The target is the protein required for attachment to host cells, from Methylacidiphilum.

Target sequence, possibly a single domain: MRLDIIIVADLGQIKAFKVIRDELTAHSHVQLIDDQIIEMGRKKLKDIDTDKQGEFAVVSYPLTGERSVGERHNEKLEIRRKLICELSKIIGQIIKKYNPSAWALSATAEILPRIIENLDQATKKNLIKTIPADLTKIDKTEILQRFGVK

Starting minibinder: HSPYSDLLQSIMDDIYKDYKKNKDLDDDKLDKLMKLAESNEEFRQEFLRQGSAALEAFDAAEDDDDDDDDDKLEYYAVLFTIYWEAAIRLGLP

Modelled complex:
Amino acid sequence: MRLDIIIVADLGQIKAFKVIRDELTAHSHVQLIDDQIIEMGRKKLKDIDTDKQGEFAVVSYPLTGERSVGERHNEKLEIRRKLICELSKIIGQIIKKYNPSAWALSATAEILPRIIENLDQATKKNLIKTIPADLTKIDKTEILQRFGVK
Amino acid sequence: HSPYSDLLQSIMDDIYKDYKKNKDLDDDKLDKLMKLAESNEEFRQEFLRQGSAALEAFDAAEDDDDDDDDDKLEYYAVLFTIYWEAAIRLGLP
């Protein structure tokens, strides 16, 4: 299997690796070519209950001052979907920049389908391998084995 | 009631079992799925229907505020991933 670019992501981080083949040794290795931290992604979901209006002076007591469970759930969904949309935009920008003939993506299972859904068709065309797991923390020496590259 | 629905479900369950053990999808089993979808139009239509249903079920599980949905969310995400990789290999939409 020939891969040119490997992207690994979760809600807080995107890493992109270029696959480089050494013709003399017949071995491949990866080079980190992009590493973006999405600081807002890791923090915002925890903070939505305390910043519902985003204003210092508005300590309001509607009947749902703590808001109902359903309203908090819906608000978390909106923030999560915005973060996933941001991830998809960054991934799309990386793929447009490097224009690989074949690329692979990993992300946590709960976000991966939405990430792919948000990509345009030109970007999806060469996406040939997906792994529904968070691989942002694994050592770069193990990346190729997880994606099935020699 | 379709025998192709039961057959497809059995194939998907087997692939998901591999995923739960190994966090990986077996390429040979995906190839067998593709060959069935190429050779049998009725099976192919059931495969496409289940792929679309997996995305819809993922969206529904994502919207649900029931804590029991974490396992469902993973299951449907993996099913969508299986559909995606098989569809890419077949050139399906």
């Amino acid at each position: 299997m020939r891969l040119d670019i490997i992207i690994v992501a979760d809600l807080g981080q995107i890493k992109a690796f270029k696959v480089i083949r050494d013709e003399l040794t017949a071995h491949s290795h990866v080079q980190l070519i992009d590493d973006q931290i999405i600081e807002m992604g890791r923090k915002k979901l925890k903070d939505i209950d305390t910043d519902k209006q985003g204003e210092f002076a508005v300590v309001s007591y509607p009947l749902t001052g703590e808001r109902s469970v359903g309203e908090r759930h819906n608000e978390k969904l909106e923030i999560r979907r915005k973060l996933i949309c941001e991830l998809s935009k960054i991934i799309g920008q990386i793929i447009k920049k490097y224009n690989p003939s074949a690329w692979a993506l990993s992300a946590t299972a709960e976000i991966l389908p939405r990430i792919i859904e948000n990509l345009d068709q030109a970007t999806k065309k060469n996406l040939i391998k997906t792994i529904p797991a968070d691989l942002t923390k694994i050592d770069k020496t193990e990346i190729l084995q997880r994606f099935g590259v020699k | 009631h379709s025998p192709y629905s039961d057959l497809l479900q059995s194939i998907m369950d087997d692939i998901y079992k591999d995923y739960k053990k190994n966090k990986d999808l077996d390429d040979d089993k995906l190839d067998k799925l593709m060959k069935l979808a190429e050779s049998n139009e009725e099976f192919r239509q059931e495969f496409l229907r289940q792929g679309s249903a997996a995305l819809e079920a993922f969206d529904a599980a994502e919207d649900d505020d029931d804590d029991d949905d974490d396992d469902k969310l993973e299951y449907y995400a993996v099913l969508f991933t299986i559909y995606w990789e098989a569809a890419i290999r077949l050139g399906l939409p």

All structures and changes in binding here come from prediction, not measurement.

Round 1. Computationally, the binder carrying E46D and E62A binds comparably to the starting design, which remains the reference. Both sites are in helix 3, and position 46 makes no lasting contact either way. A62 gives up salt bridges to target R81 and R114, but binder D63 picks up R114 and binder E85 pairs with target K129, perhaps compensating.

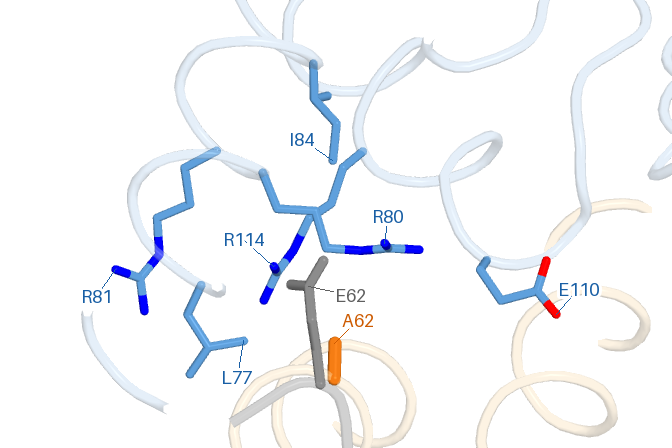
E62A near target L77, R81 and R114, with the old side chain gray, the new one orange and target residues blue. These views use one predicted model apiece and draw its polar contacts as dashes; only those that persist from model to model count as bonds in the text.

Round 2. The sequence containing L73I and A77G is predicted to bind more tightly and becomes the reference. In helix 4, I73 rests against target E110 as leucine did, while G77 only grazes target A109 and P113, where alanine packed. Losing a methyl group may let the helix settle better, although neither substitution is tested alone. Binder E85 again pairs with target K129.

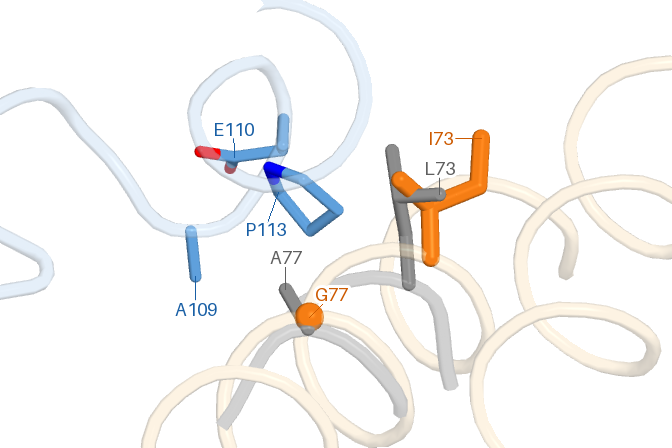
A77G and L73I beside target A109, E110 and P113.

Round 3. The expected effect of F58W and D69I on affinity is detrimental. In helix 3, W58 keeps the phenylalanine's packing against target E110 and P113, reaches R114 and hydrogen bonds to the A109 backbone. Position 69, in helix 4, stays off the interface. The added contacts do not explain the loss, and the reference stands.

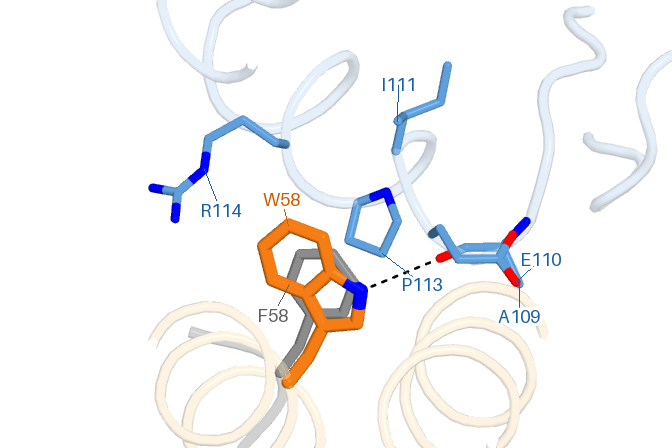
F58W among target A109, E110, P113 and R114.

Round 4. With D59V and I73H, the binder is modelled to bind about as well as the reference, so neither is kept. V59 in helix 3 loses the salt bridge to target R114, while the new histidine adds a backbone hydrogen bond to its packing on target E110. Binder D27 and E62 gain salt bridges to target K129 and R80, respectively, so gains and losses may cancel.

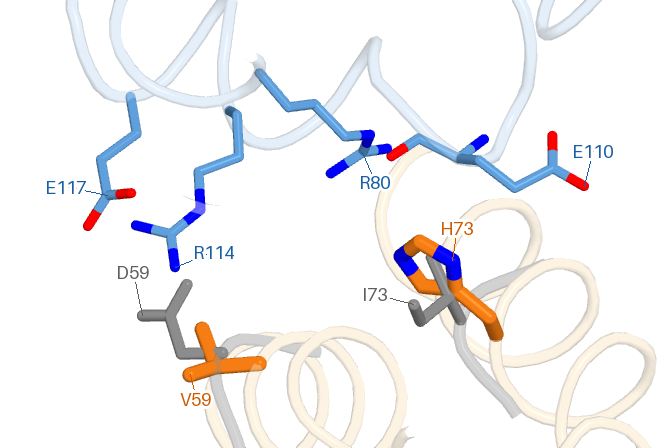
I73H and D59V near target E110 and R114.

Round 5. The sequence containing E62Y and F80I is predicted to bind far more loosely and is dropped. No reliable complex emerges, leaving the new contacts unknown. Tyrosine removes the charge that paired with target R81 and R114, and isoleucine removes the helix 4 ring that lay on target P113 and I116. Either change could be responsible.

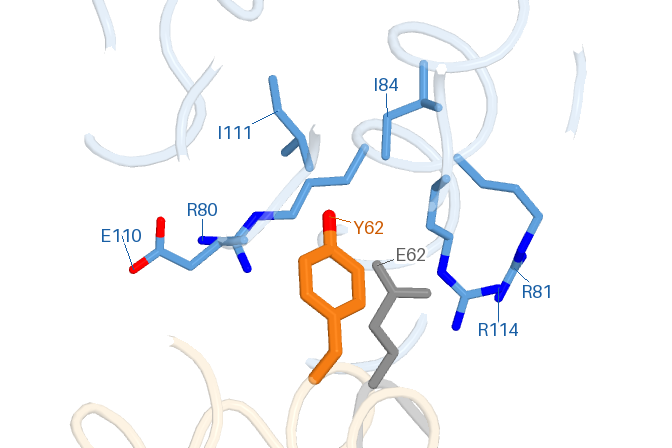
E62Y near target R81, E110 and R114.

Round 6. From K23Y and D65Q, little effect on affinity is expected, and the reference holds. Both sit in loops. Y23 makes a backbone hydrogen bond with target R146, where lysine had no stable partner. Q65 still leans on target H73 but loses the aspartate's hydrogen bond. Binder Y19 also loses its bond to the target P132 backbone, suggesting an even trade.

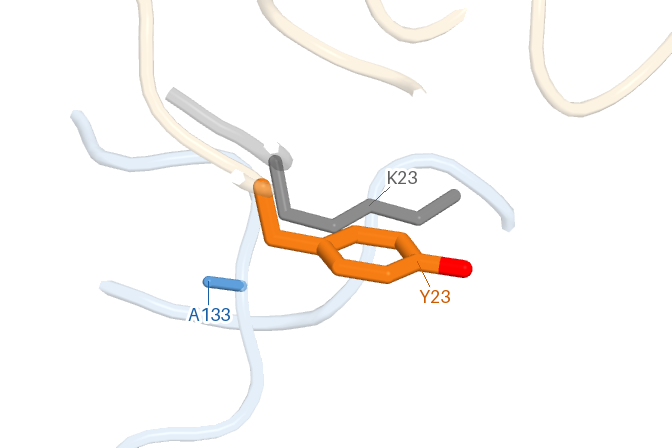
K23Y near target A133.

Round 7. Computationally, the binder carrying E62P and D69Q compares very unfavorably with the reference and is discarded. Position 69 remains out of contact. P62 loses the salt bridges to target R81 and R114, and neighboring binder D63 lets go of R81 too. Proline lacks a backbone NH and may distort this end of helix 3, a cost alanine would not impose.

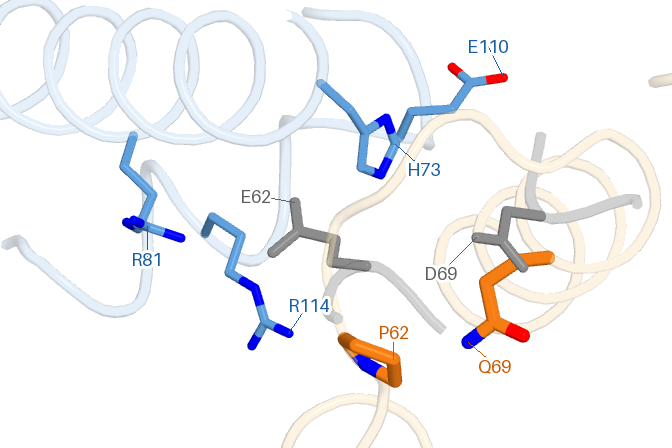
E62P and D69Q with target H73, R81 and R114.

Round 8. The sequence containing E74D and E85Q, both in helix 4, is predicted to bind much more loosely and is not retained. D74 keeps a negative charge near target E110, as glutamate did. Q85 exchanges a salt bridge with target K129 for a hydrogen bond to the T130 backbone, and binder T81 slips off target L112. These losses may contribute, but they hardly account for so large a drop.

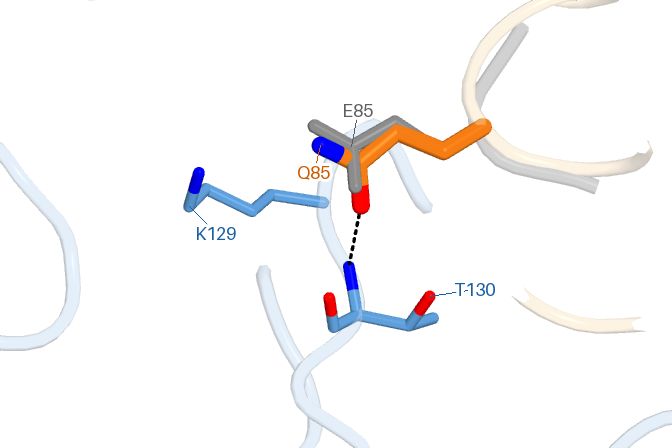
E85Q beside target K129 and T130.

Round 9. The expected effect of E62D and E85I on affinity is harmful, leaving the reference in place. The shorter D62 still pairs with target R114, adds R80, and holds R81 only through a backbone hydrogen bond. I85 cannot pair with target K129 and just brushes T130. Binder F80, T81 and W84 lose packing on target I116, L112 and K124, respectively, which suggests helix 4 sits less snugly.

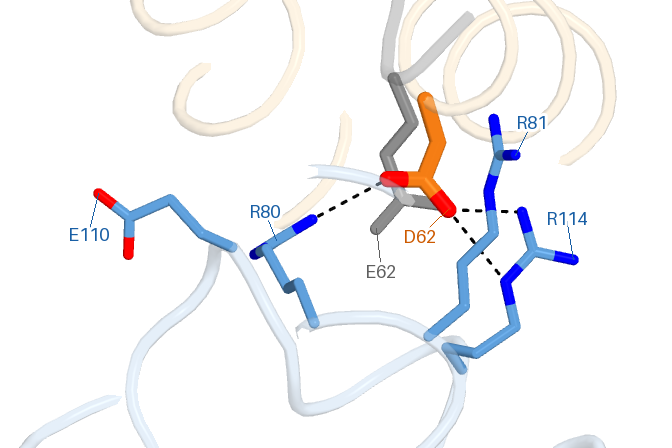
E62D among target R80, R81 and R114.

Round 10. With E62H and I73L, the modelled binding compares unfavorably with the reference, and both are set aside. The restored leucine packs on target E110 just as isoleucine does. The largely neutral H62 only skims target R81 and R114, and binder D63 also loses R81. Weaker charge pairing is a plausible cause, though the reversal at 73 may matter too.

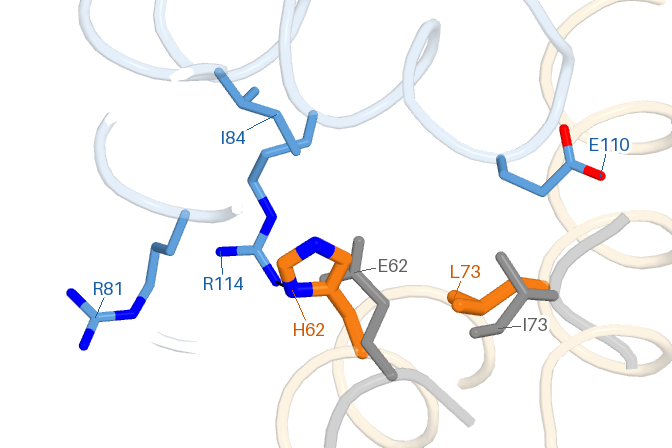
E62H and I73L with target R81, E110 and R114.

Round 11. The sequence containing E62T and I88T is predicted to bind more loosely, so the reference stays. T62 cannot replace the salt bridges to target R81 and R114. In helix 4, the smaller, more polar T88 leaves target I128 and scarcely reaches L127, while binder F80 loses target I116. Since the earlier alanine at 62 was tolerated, reduced hydrophobic packing may share the blame.

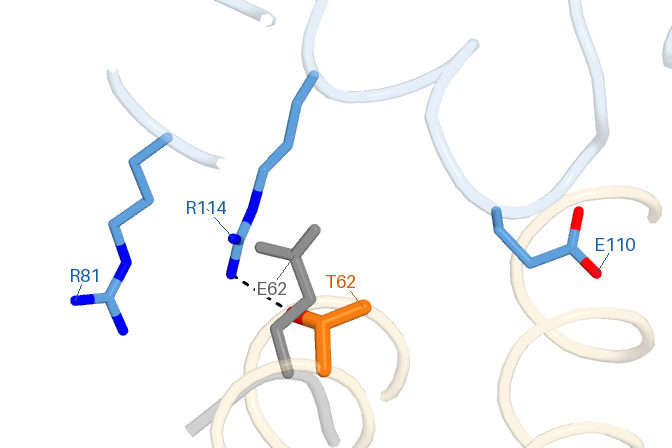
E62T near target R81, E110 and R114.

Round 12. For G77W and W84D, the expected effect on affinity is severely detrimental, and neither is kept. The complex cannot be modelled with confidence. Tryptophan probably crowds target A109 and P113, which even glycine grazes. Aspartate puts a small charged group where the W84 ring covered target I116, K124 and L127. Either could disrupt the seating of helix 4.

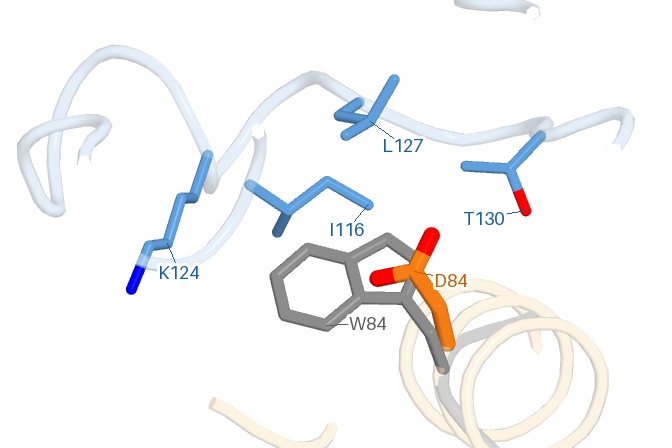
W84D, laid onto the earlier design's pose, with target I116, K124 and L127.

Round 13. Computationally, the binder carrying E62K and D69P binds less well than the reference and is dropped. K62 replaces attraction to the target's arginines with a positive charge near R114, and binder D63 loses target R81. Repulsion is a likely contributor. P69 makes no lasting contact, though it could alter the backbone early in helix 4.

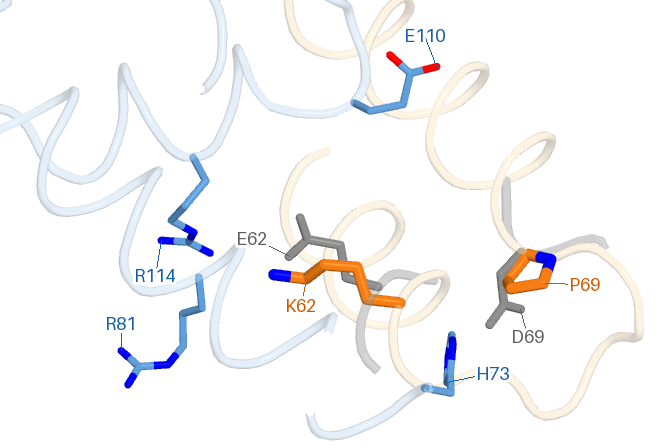
E62K and D69P with target H73, R81 and R114.

Round 14. The sequence containing D63E and F80Y is predicted to bind more tightly and becomes the reference. The longer E63 in helix 3 keeps the salt bridge to target R81 and adds a backbone hydrogen bond with target H73. Y80 preserves the ring packing on target P113 and I116. Both keep their chemistry while extending their reach, which may explain the joint gain.

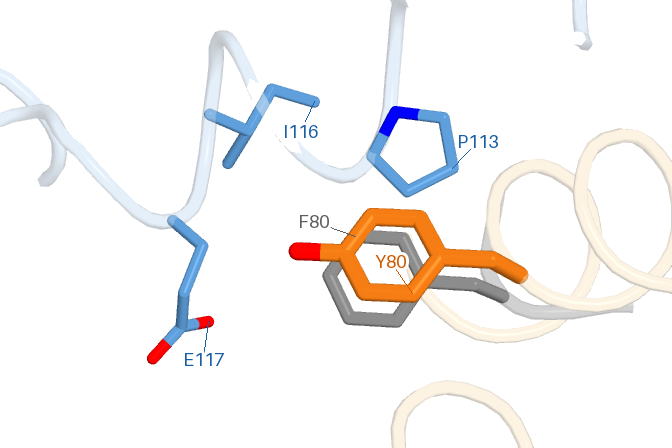
F80Y against target P113, I116 and E117.

Round 15. The expected effect of E62Q and E74D on affinity is strongly detrimental, and the reference stands. E62 had bridged target R81 and R114 and touched H73 and L77, whereas Q62 only hydrogen bonds to the target E110 backbone. D74 loses the glutamate's packing on target E110 but keeps the like charge nearby. Both rounds containing E74D fall sharply, which casts suspicion on it without isolating it.

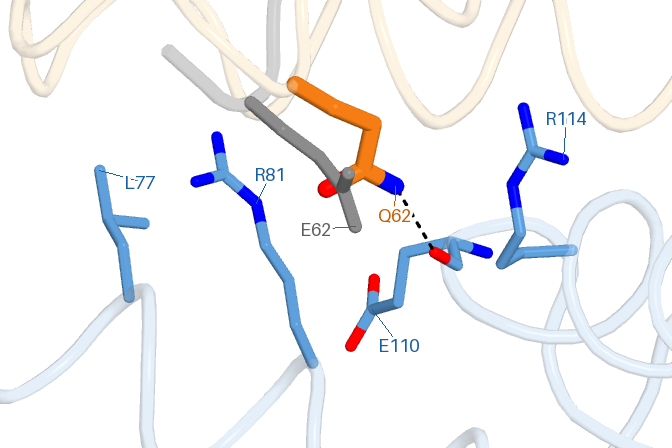
E62Q among target L77, R81, E110 and R114.

Round 16. With F58Q and T81I, modelled binding compares favorably with the reference, and both are carried forward. Q58 trades ring packing on target E110 and P113 for hydrogen bonds to the A109 and E110 backbone, which suits its amide. In helix 4, I81 keeps the threonine's contacts with target L112 and P132, offering them a fully nonpolar surface. Binder Y19 and L55 gain packing on target A109 and R114, respectively, although binder E62 loses its R114 bridge. Either substitution could drive the gain.

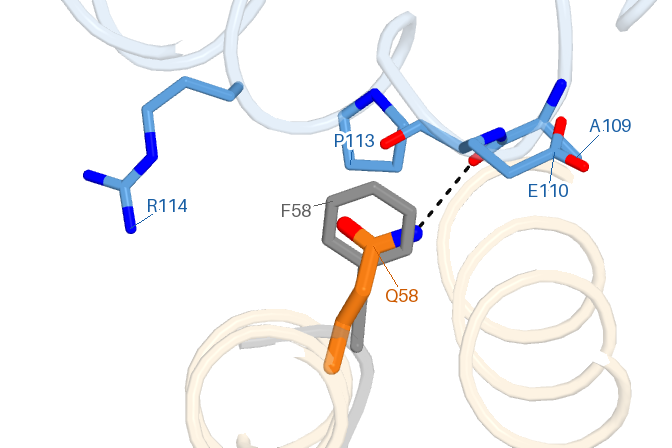
F58Q beside target A109, E110, P113 and R114.

Round 17. The sequence containing D59Q and I73E is predicted to bind more loosely and is not adopted. Q59 forfeits salt bridges to target R81 and R114. E73 gains one to target R80 but brings an acid against target E110. The packing just gained by binder Y19 and L55 disappears, and new salt bridges from binder E62 apparently do not make up for the losses.

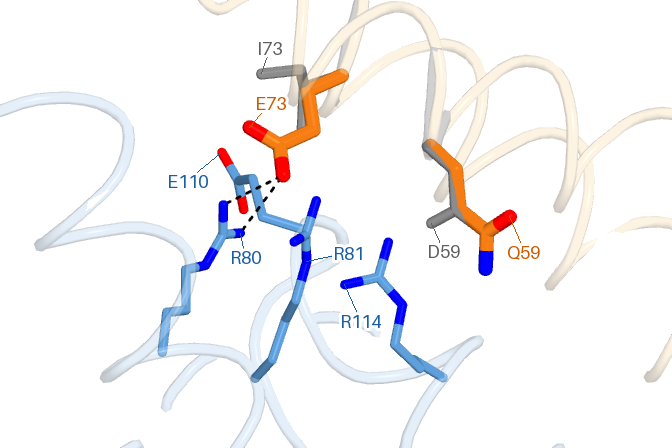
I73E and D59Q with target R80, R81, E110 and R114.

The best design comes from round 16. It carries F58Q, D63E, L73I, A77G, F80Y and T81I, and is predicted to bind far better than the start, with a confidently modelled interface.

Final sequence: HSPYSDLLQSIMDDIYKDYKKNKDLDDDKLDKLMKLAESNEEFRQEFLRQGSAALEAQDAAEEDDDDDDDDKIEYYGVLYIIYWEAAIRLGLP

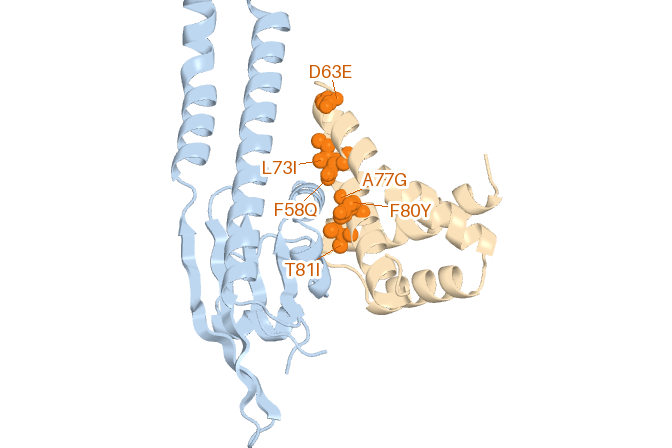
The final complex, with the target pale blue, the binder pale orange and side chains that differ from the start as orange spheres.

Against this target, the predictions favor an acidic helix 3, with binder D59, E62 and E63 facing target R81 and R114. Nearby, binder L55 packs on target P113, R114 and E117, and Q58 hydrogen bonds to the backbone of target A109 and E110.

On helix 4, they favor a largely hydrophobic face, with isoleucine at 73 against target E110 and minimal bulk at 77. Binder Y80 covers target P113 and I116 and, in the final model, hydrogen bonds to E117. Binder I81 meets target L112 and P132, W84 spans target I116, K124 and L127, and I88 rests on target I128. From helix 1, Y19 also holds target P132.

The predictions argue against replacing E62, where only the alanine variant held level, and against shortening E74 or removing the charge of E85. They also disfavor tryptophan at 58 or 77, an acid at 73, loss of the rings at 80 and 84, and a smaller polar residue at 88. Because every substitution came with a partner, these preferences remain inferences from pairs.